Client: My target is an inhibitor I9 domain-containing protein from Leotiomycetes fungi, possibly just one domain of it, and my binder is a nanobody.

Target: MPEFIVAVKSGLSEEEYSKAQTHAKEKGGRIVSAFDRTGIMPGFVVDFPADSVSTLESGPHVESVEPNGEMRKQ

Starting nanobody: QVQLVESGGGLVQPGGSLRLSCVDSRSLSGVVLMNWYRQAPGKERELVAALLKSGISNYADSVKGRFTISRDNAKNTVYLQMRDLKPEDTAVYYCNLLAGRYVEESPWGQGTQVTVSS

Predicted starting complex, target first:
């Protein structure tokens, strides 16, 4: 499964932050790591089916989804 | 070893501008999140700006509209453009880079001093 960076809204409670990750897991993703939970760019890295990115984008509190691979441009 | 070098700080008058730079000996291509923190004397280090790999950015409310984070991958450099500087922006500024699938934090650099005084 390809890897995605998911950014969520800042200012979330721990419960709200966890809901975004739980949604991704319930839709077939595997959480790799989480970052900046209490900061201004909270998010997580998740392995997720490439053909289902719209499902990931529609998760609770999700603001953006982007690939975490192959950005080979100088 | 991985080394971050911050630069571009200095003494400016209120309302002035500075551009800080952060250079890493490694390529930025593996970096997931780029952060600028600051620490004023007697205070905790606070996060002021963040930039995702894709270019999406966000800012602390105290600096929103005045600070801009950016990068130049060809130079392996992350910038913090500060405008309309205020005395409360006086601090040592640090960059911090998080890389890889596990979003591993780089070691802290020495920082660069920004002083805003009339």
């Amino acid at each position: 499964m390809p890897e995605f960076i998911v950014a969520v809204k800042s200012g979330l409670s721990e419960e709200e932050y966890s809901k975004a990750q739980t949604h991704a897991k319930e839709k077939g993703g595997r959480i790799v790591s989480a970052f900046d939970r209490t900061g201004i760019m909270p998010g997580f890295v998740v392995d997720f089916p490439a053909d289902s990115v719209s499902t990931l984008e529609s998760g609770p509190h999700v603001e953006s989804v982007e690939p975490n691979g192959e950005m080979r441009k100088q | 070893q991985v080394q971050l070098v911050e630069s571009g700080g200095g003494l400016v008058q209120p309302g002035g501008s500075l551009r800080l730079s952060c250079v890493d000996s490694r390529s930025l291509s593996g970096v997931v999140l780029m952060n600028w923190y600051r620490q004023a004397p007697g205070k905790e280090r606070e996060l002021v700006a963040a930039l995702l790999k894709s270019g999406i950015s966000n800012y602390a409310d105290s600096v929103k509209g005045r600070f801009t984070i950016s990068r130049d991958n060809a130079k392996n450099t992350v910038y913090l453009q500060m405008r309309d500087l205020k005395p409360e922006d006086t601090a040592v500024y640090y960059c911090n880079l998080l890389a890889g699938r596990y979003v591993e934090e780089s070691p802290w650099g020495q920082g660069t001093q920004v002083t805003v005084s009339s």

Where do they meet?

Consultant: On target strands and loops, where hydrophobic Ile5, Phe35, Ile40 and Met41 lie among acidic Glu3, Asp47 and Glu66. The structures and binding effects are presumably reasonable guesses from a prediction model, not measurements. Numbering is sequential along each chain, without antibody conventions. Residues are the nanobody's unless marked as the target's, and each step is compared with the parent sequence, the best so far.

Client: What does p.Ile56Arg + p.Val103Thr do? Ile56 in CDR2 grazes target Met41 and Ser64; Val103 in CDR3 rests on target Phe35.

Consultant: The pair is predicted to diminish binding. Arg56 gains a salt bridge to target Glu63, but Thr103 leaves target Phe35 and Ser54 loses its backbone hydrogen bond to target Glu66. Those losses may outweigh the gain.

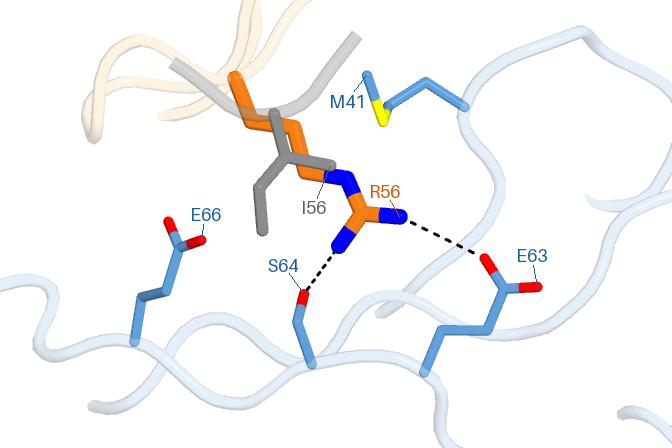
Position 56 in p.Ile56Arg, old side chain gray and new orange, with target Met41, Glu63, Ser64 and Glu66 in blue. These views use one predicted model apiece and draw its polar contacts as dashes; the discussion ignores those that don't recur across predictions.

Client: And p.Leu33Val + p.Tyr59Arg + p.Arg101Glu? Leu33 in CDR1 contacts target Phe35, Asp36 and Met41, Tyr59 brushes target Ile40, and Arg101 forms salt bridges with target Glu3 and Asp47.

Consultant: These are predicted to diminish binding, and no reliable pose emerges. Placing Glu101 beside acids plausibly turns attraction into repulsion, though the other substitutions may contribute.

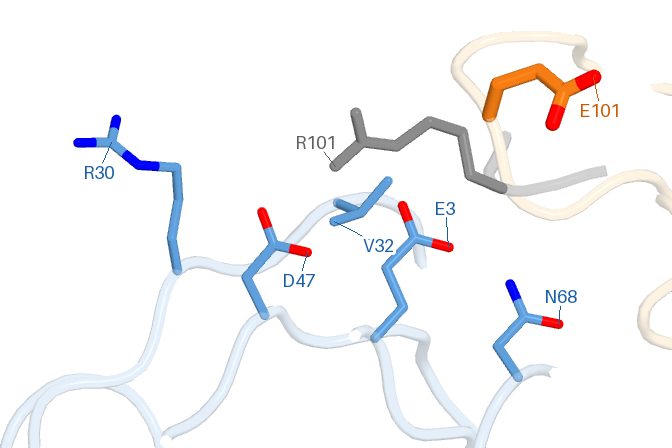
Substitution p.Arg101Glu near target Glu3, Arg30 and Asp47.

Client: How about p.Gly30Arg + p.Val103Thr? Gly30 in CDR1 has no consistent partner, while Val103 touches target Phe35.

Consultant: Diminished binding is the prediction. The placement is uncertain, so contacts cannot explain it.

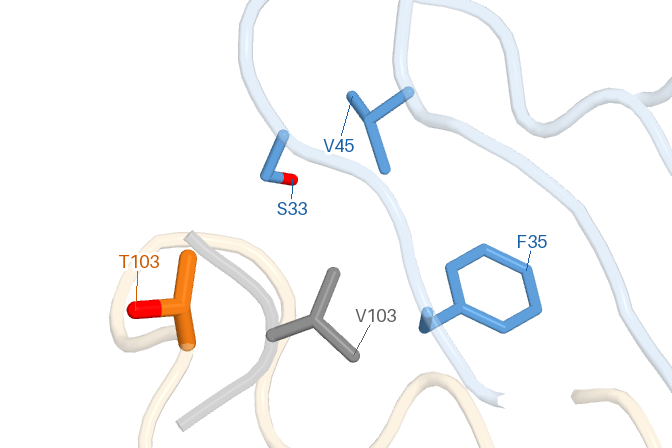
Substitution p.Val103Thr, overlaid on the parent's pose, with target Ser33, Phe35 and Val45.

Client: What of p.Ala50Tyr + p.Tyr102Phe? Ala50 sits against target Ile40 and Met41, and Tyr102 against target Val32.

Consultant: They are predicted to diminish binding sharply, leaving no dependable pose. A tyrosine ring may not fit where alanine's methyl meets the target loop, but its effect is not isolated.

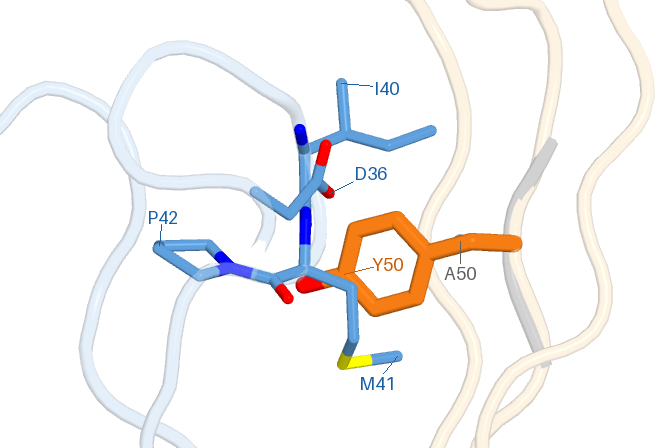
Substitution p.Ala50Tyr, overlaid on the parent's pose, with target Asp36, Ile40 and Met41.

Client: Consider p.Lys53Phe + p.Val103Phe. Lys53 lies on target Ile5, Val103 on target Phe35.

Consultant: This combination is expected to diminish binding. The pose is unresolved; rigid rings may suit these spots poorly, despite the hydrophobic partners.

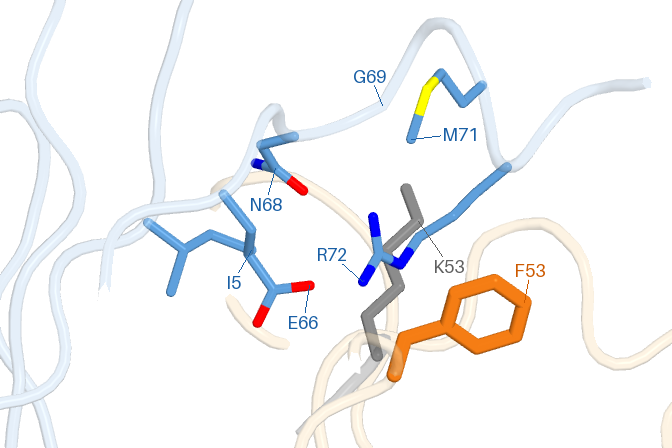
Substitution p.Lys53Phe near target Ile5, Glu66, Asn68 and Met71.

Client: And p.Lys53Pro + p.Ser54Trp + p.Ser57Val? In CDR2, Lys53 meets target Ile5, Ser54 hydrogen-bonds to target Glu66, and Ser57 skims target Met41.

Consultant: The trio is predicted to diminish binding. Pro53 and Val57 keep the old contacts, and Trp54 reaches target Pro67 and Met71. However, the side-chain hydrogen bond to target Glu66 and a positive charge both disappear, which extra packing may not repay.

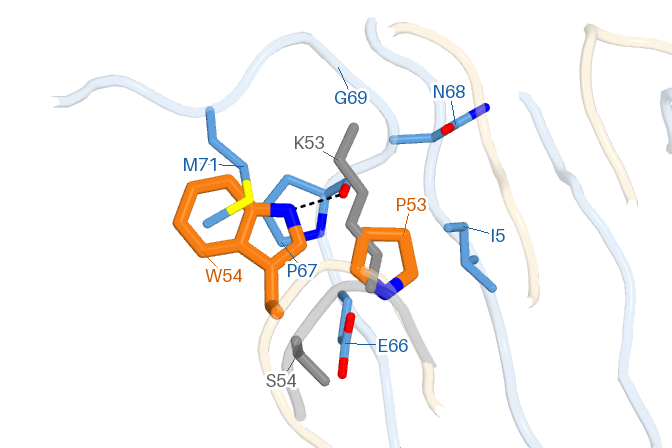
Substitutions p.Ser54Trp and p.Lys53Pro with target Ile5, Glu66, Pro67 and Met71.

Client: What about p.Ser54Thr + p.Tyr102Leu? Ser54 bonds to target Glu66, and Tyr102 leans on target Val32.

Consultant: Here too the prediction is diminished binding. Threonine keeps a hydroxyl and leucine can still pack, but without a trustworthy pose the cause is unclear.

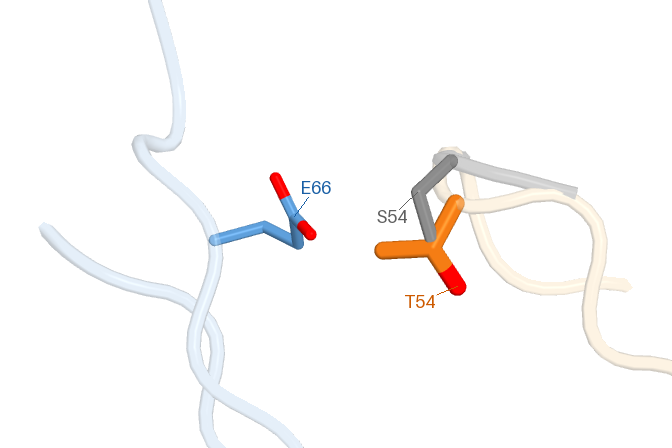
Substitution p.Ser54Thr beside target Glu66.

Client: Then p.Leu52Ile + p.Tyr59Val? Leu52 nestles against target Phe35 and Met41; Tyr59 hardly reaches target Ile40.

Consultant: These are predicted to diminish binding, with no settled pose. Isoleucine branches closer to the backbone than leucine, so shape may matter at 52, although Val59 could equally be responsible.

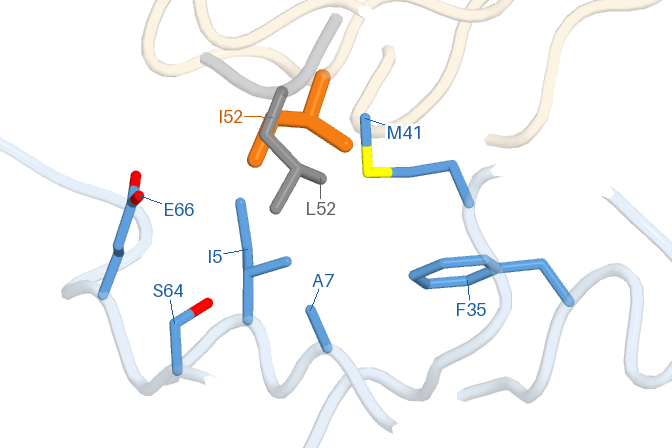
Substitution p.Leu52Ile near target Phe35 and Met41.

Client: How does p.Ser54Asp + p.Gly100His fare? Ser54 bonds to target Glu66, and Gly100 in CDR3 just brushes target Asn68.

Consultant: It is predicted to diminish binding greatly, and the placement becomes unreliable. Asp54 would probably repel target Glu66, while histidine may crowd the space glycine leaves.

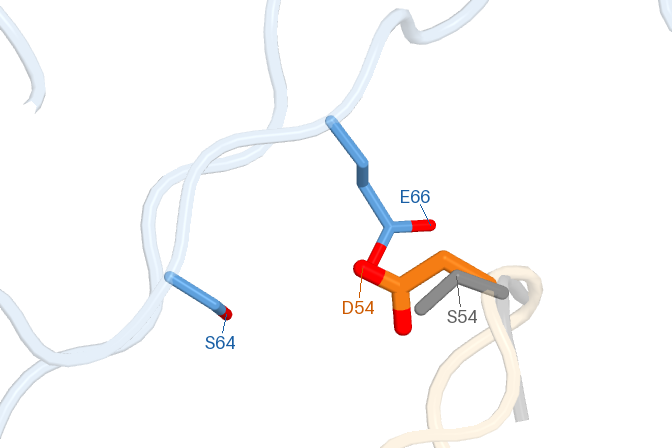
Substitution p.Ser54Asp, overlaid on the parent's pose, with target Ser64 and Glu66.

Client: And p.Tyr102Asp + p.Val103Ile? The old residues touch target Val32 and Phe35, respectively.

Consultant: Together they are expected to diminish binding. Ile103 spreads across target Ser33, Phe35 and Val45, but Asp102 finds no stable partner. Losing the cover over target Val32 may be the greater effect.

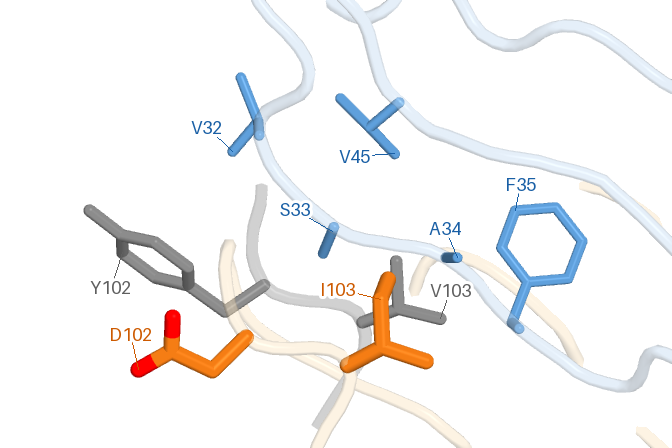
Substitutions p.Val103Ile and p.Tyr102Asp with target Val32, Ser33, Phe35 and Val45.

Client: What happens with p.Gly30Arg + p.Lys53Arg + p.Ile56Arg? Gly30 lacks a steady contact, Lys53 touches target Ile5, and Ile56 grazes target Met41 and Ser64.

Consultant: This set is predicted to boost binding and becomes the parent sequence. Arg30 rests on target Glu70 and Arg56 on target Ser64. Arg53 keeps target Ile5, adds target Asn68 and Met71, and hydrogen-bonds to the backbone of target Pro67 and Gly69. Its guanidinium group seems suited to that loop's carbonyls, and added positive charge should suit the acidic surroundings, but the credit is shared.

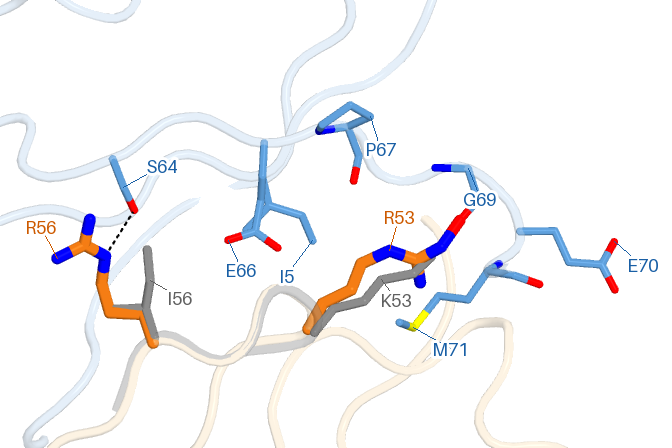
Substitutions p.Lys53Arg and p.Ile56Arg with target Ile5, Ser64, Pro67, Gly69 and Met71.

Client: From there, p.Val103Thr + p.Glu105Gln? Val103 now contacts target Ser33, Phe35 and Val45; Glu105 in CDR3 has no regular partner.

Consultant: The prediction is boosted binding, so both are carried forward. Thr103 hydrogen-bonds to target Ser33 while staying on target Phe35. Gln105 makes no steady contact, but removing a negative charge may help near an acidic site. Thr103 also appears in earlier losing pairs, so its value may depend on context.

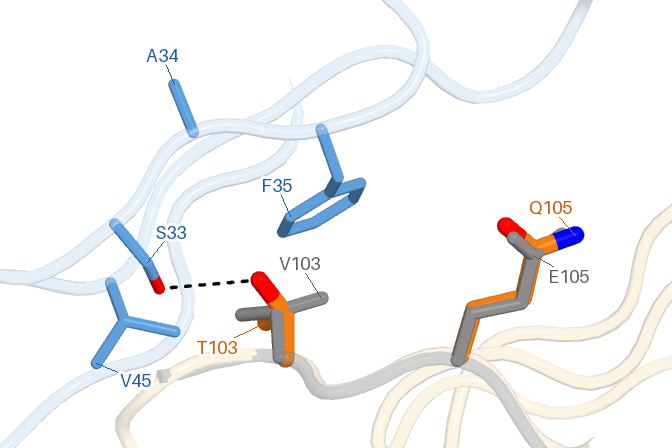
Substitutions p.Val103Thr and p.Glu105Gln, with target Ser33, Phe35 and Val45.

Client: And p.Ser54Asn + p.Tyr59Phe? Ser54 bonds to target Glu66, and Tyr59 skims target Ile40.

Consultant: Both join the parent sequence, as the pair is predicted to boost binding. Asn54 keeps the bonds to target Glu66 and adds one to target Ser64, while Phe59 remains marginal. The neutral amide plausibly spans both partners without aspartate's repulsion.

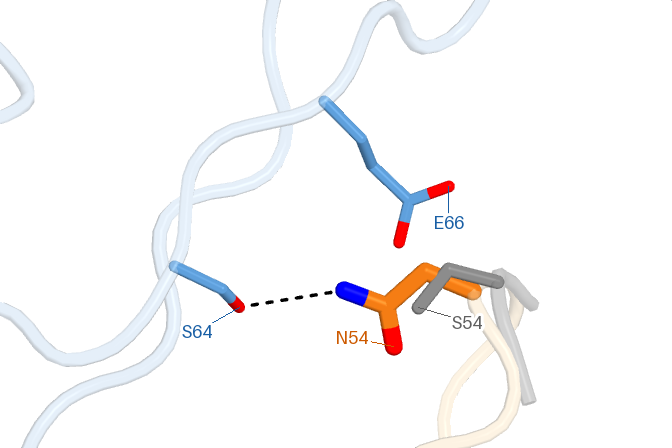
Substitution p.Ser54Asn with target Ser64 and Glu66.

Client: What about p.Val32Ile + p.Arg56Ser + p.Leu98Ala? Val32 in CDR1 touches target Ile5 and Phe35, Arg56 pairs with target Glu63, and Leu98 in CDR3 meets target Phe35.

Consultant: They are predicted to diminish binding severely, with no credible pose. Serine cannot form the salt bridge, and the other substitutions probably disturb the fit around target Phe35.

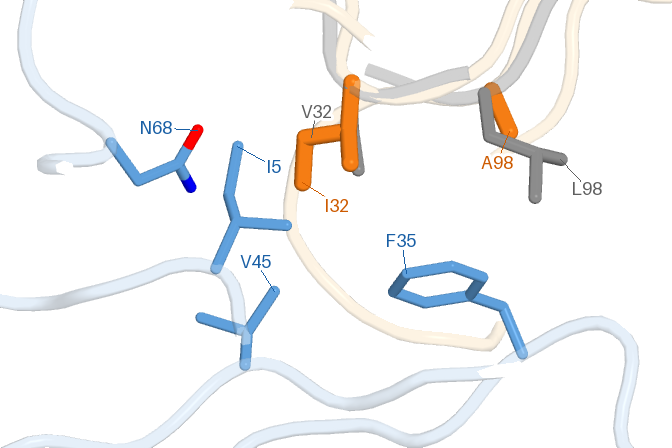
Substitutions p.Val32Ile and p.Leu98Ala, overlaid on the parent's pose, with target Ile5, Phe35 and Val45.

Client: And p.Ser29Asp + p.Asn58Tyr? Ser29 in CDR1 shares a backbone hydrogen bond with target Met71; Asn58 in CDR2 bonds to the backbone of target Ile40.

Consultant: Greatly diminished binding is expected, and the pose is uncertain. Tyrosine may be too long to reproduce asparagine's bond, and Asp29 brings negative charge near target Glu70.

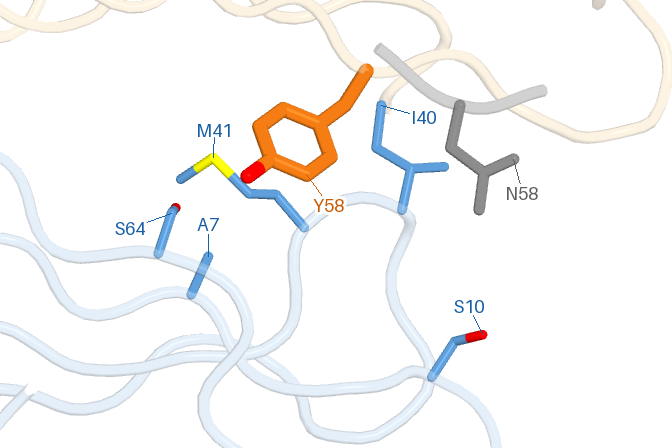
Substitution p.Asn58Tyr near target Ile40 and Met41.

Client: How about p.Arg30Asn + p.Arg53Lys? Arg30 now forms a salt bridge with target Glu3 and contacts target Asn68 and Glu70. Arg53 touches target Ile5, Glu66, Asn68, Gly69 and Met71.

Consultant: This is predicted to diminish binding strongly. Asn30 disengages, Lys53 retains only target Ile5 and Asn68, and Gly100 loses its backbone bond to target Asn68. Lysine keeps the charge, so arginine's broader hydrogen-bonding head may be what counts at 53.

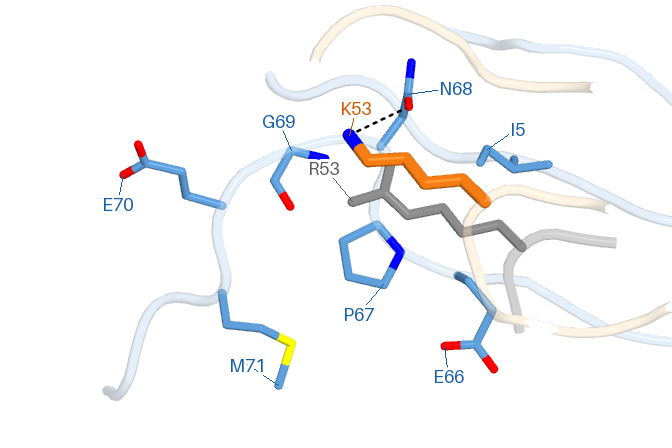
Substitution p.Arg53Lys with target Ile5, Glu66, Asn68, Gly69 and Met71.

Client: And p.Ser29Tyr + p.Arg30Gly + p.Arg53Lys? Ser29 holds the backbone of target Met71, Arg30 pairs with target Glu3, and Arg53 spans target Ile5 and the Asn68 loop.

Consultant: The prediction is again sharply diminished binding. Neither Tyr29 nor Gly30 keeps a steady contact, and Lys53 shows the same reduced reach. This suggests that the arginines help anchor that loop, though neither is changed alone.

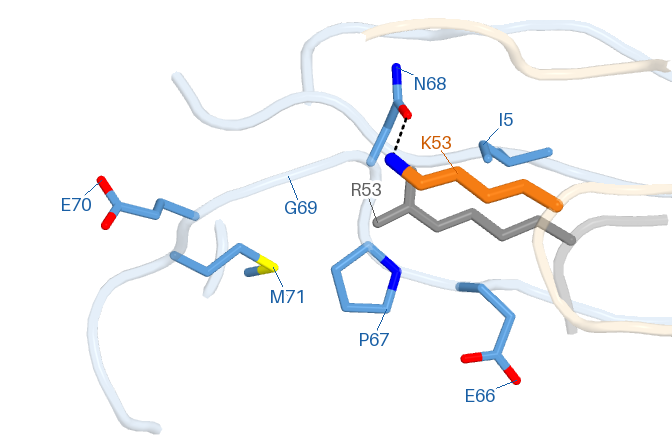
Substitution p.Arg53Lys beside target Ile5 and the stretch from Glu66 to Met71.

Client: What of p.Asn54Ser + p.Tyr102Arg? Asn54 bonds to target Ser64 and Glu66, and Tyr102 covers target Val32.

Consultant: They are predicted to diminish binding substantially. Arg102 still touches target Val32 and bonds to its backbone, but Ser54 misses target Ser64, and Arg30 loses its salt bridge to target Glu3. The weakened polar network may explain it.

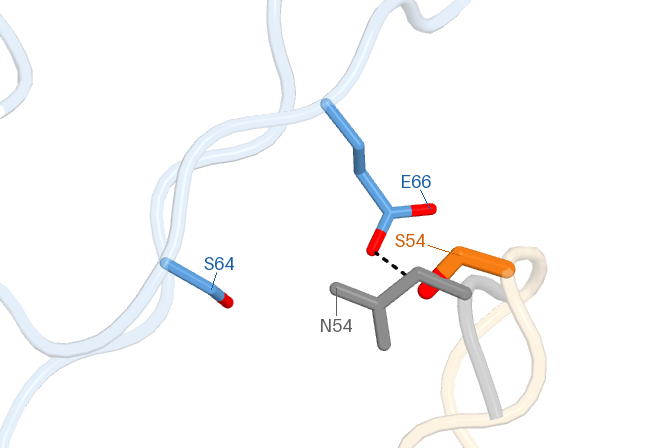
Substitution p.Asn54Ser near target Ser64 and Glu66.

Client: And p.Arg30Asn + p.Arg56Leu? These arginines form salt bridges with target Glu3 and Glu63, respectively.

Consultant: That pair is expected to diminish binding. Asn30 has no lasting contact, and Leu56 shifts to target Met41, which apparently cannot replace the salt bridges. The decline is smaller than when Asn30 accompanies Lys53, suggesting that 53 is less tolerant than 56.

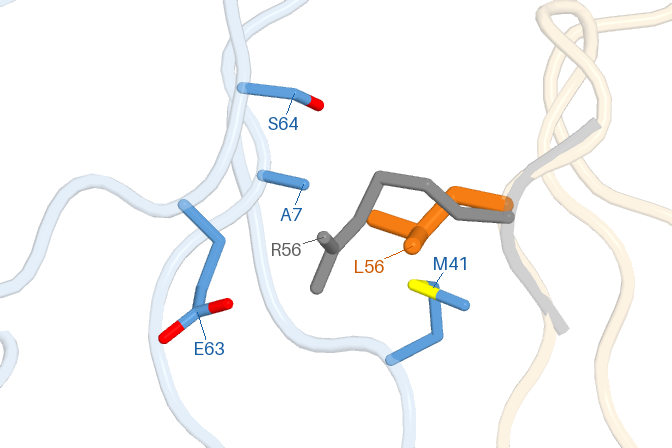
Substitution p.Arg56Leu with target Met41, Glu63 and Ser64.

Client: Which design comes out best?

Consultant: The one carrying p.Gly30Arg + p.Lys53Arg + p.Ser54Asn + p.Ile56Arg + p.Tyr59Phe + p.Val103Thr + p.Glu105Gln. It is predicted to bind far better than the start, with a confidently modelled interface.

Its sequence: QVQLVESGGGLVQPGGSLRLSCVDSRSLSRVVLMNWYRQAPGKERELVAALLRNGRSNFADSVKGRFTISRDNAKNTVYLQMRDLKPEDTAVYYCNLLAGRYTEQSPWGQGTQVTVSS

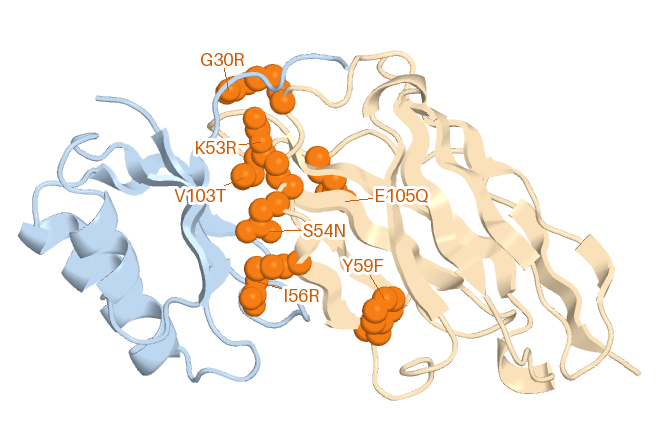
The whole final complex, target pale blue and nanobody pale orange, with side chains differing from the start as orange spheres.

Client: So what does this target want?

Consultant: The predictions favor a snug hydrophobic center: Val32, Leu33, Leu52 and Leu98 around target Phe35, framework Leu47 and small Ala50 on target Ile40, and Tyr102 on target Val32. Around it they favor arginines: 30 and 101 for target Glu3, with 101 also reaching target Asp47, 56 for target Glu63, and 53 for the target's Asn68 loop. Compact neutral hydrogen-bonding groups complete the interface: Asn54 for target Ser64 and Glu66, Asn58 for the target Ile40 backbone, and Thr103 for target Ser33.

Since every substitution comes with others, individual roles remain inferences. Still, the predictions argue against acids at 54, 101 or 102, bulky rings at 50, 53 or 58, reshaping the hydrophobic center, and giving up the arginines, even for lysine at 53.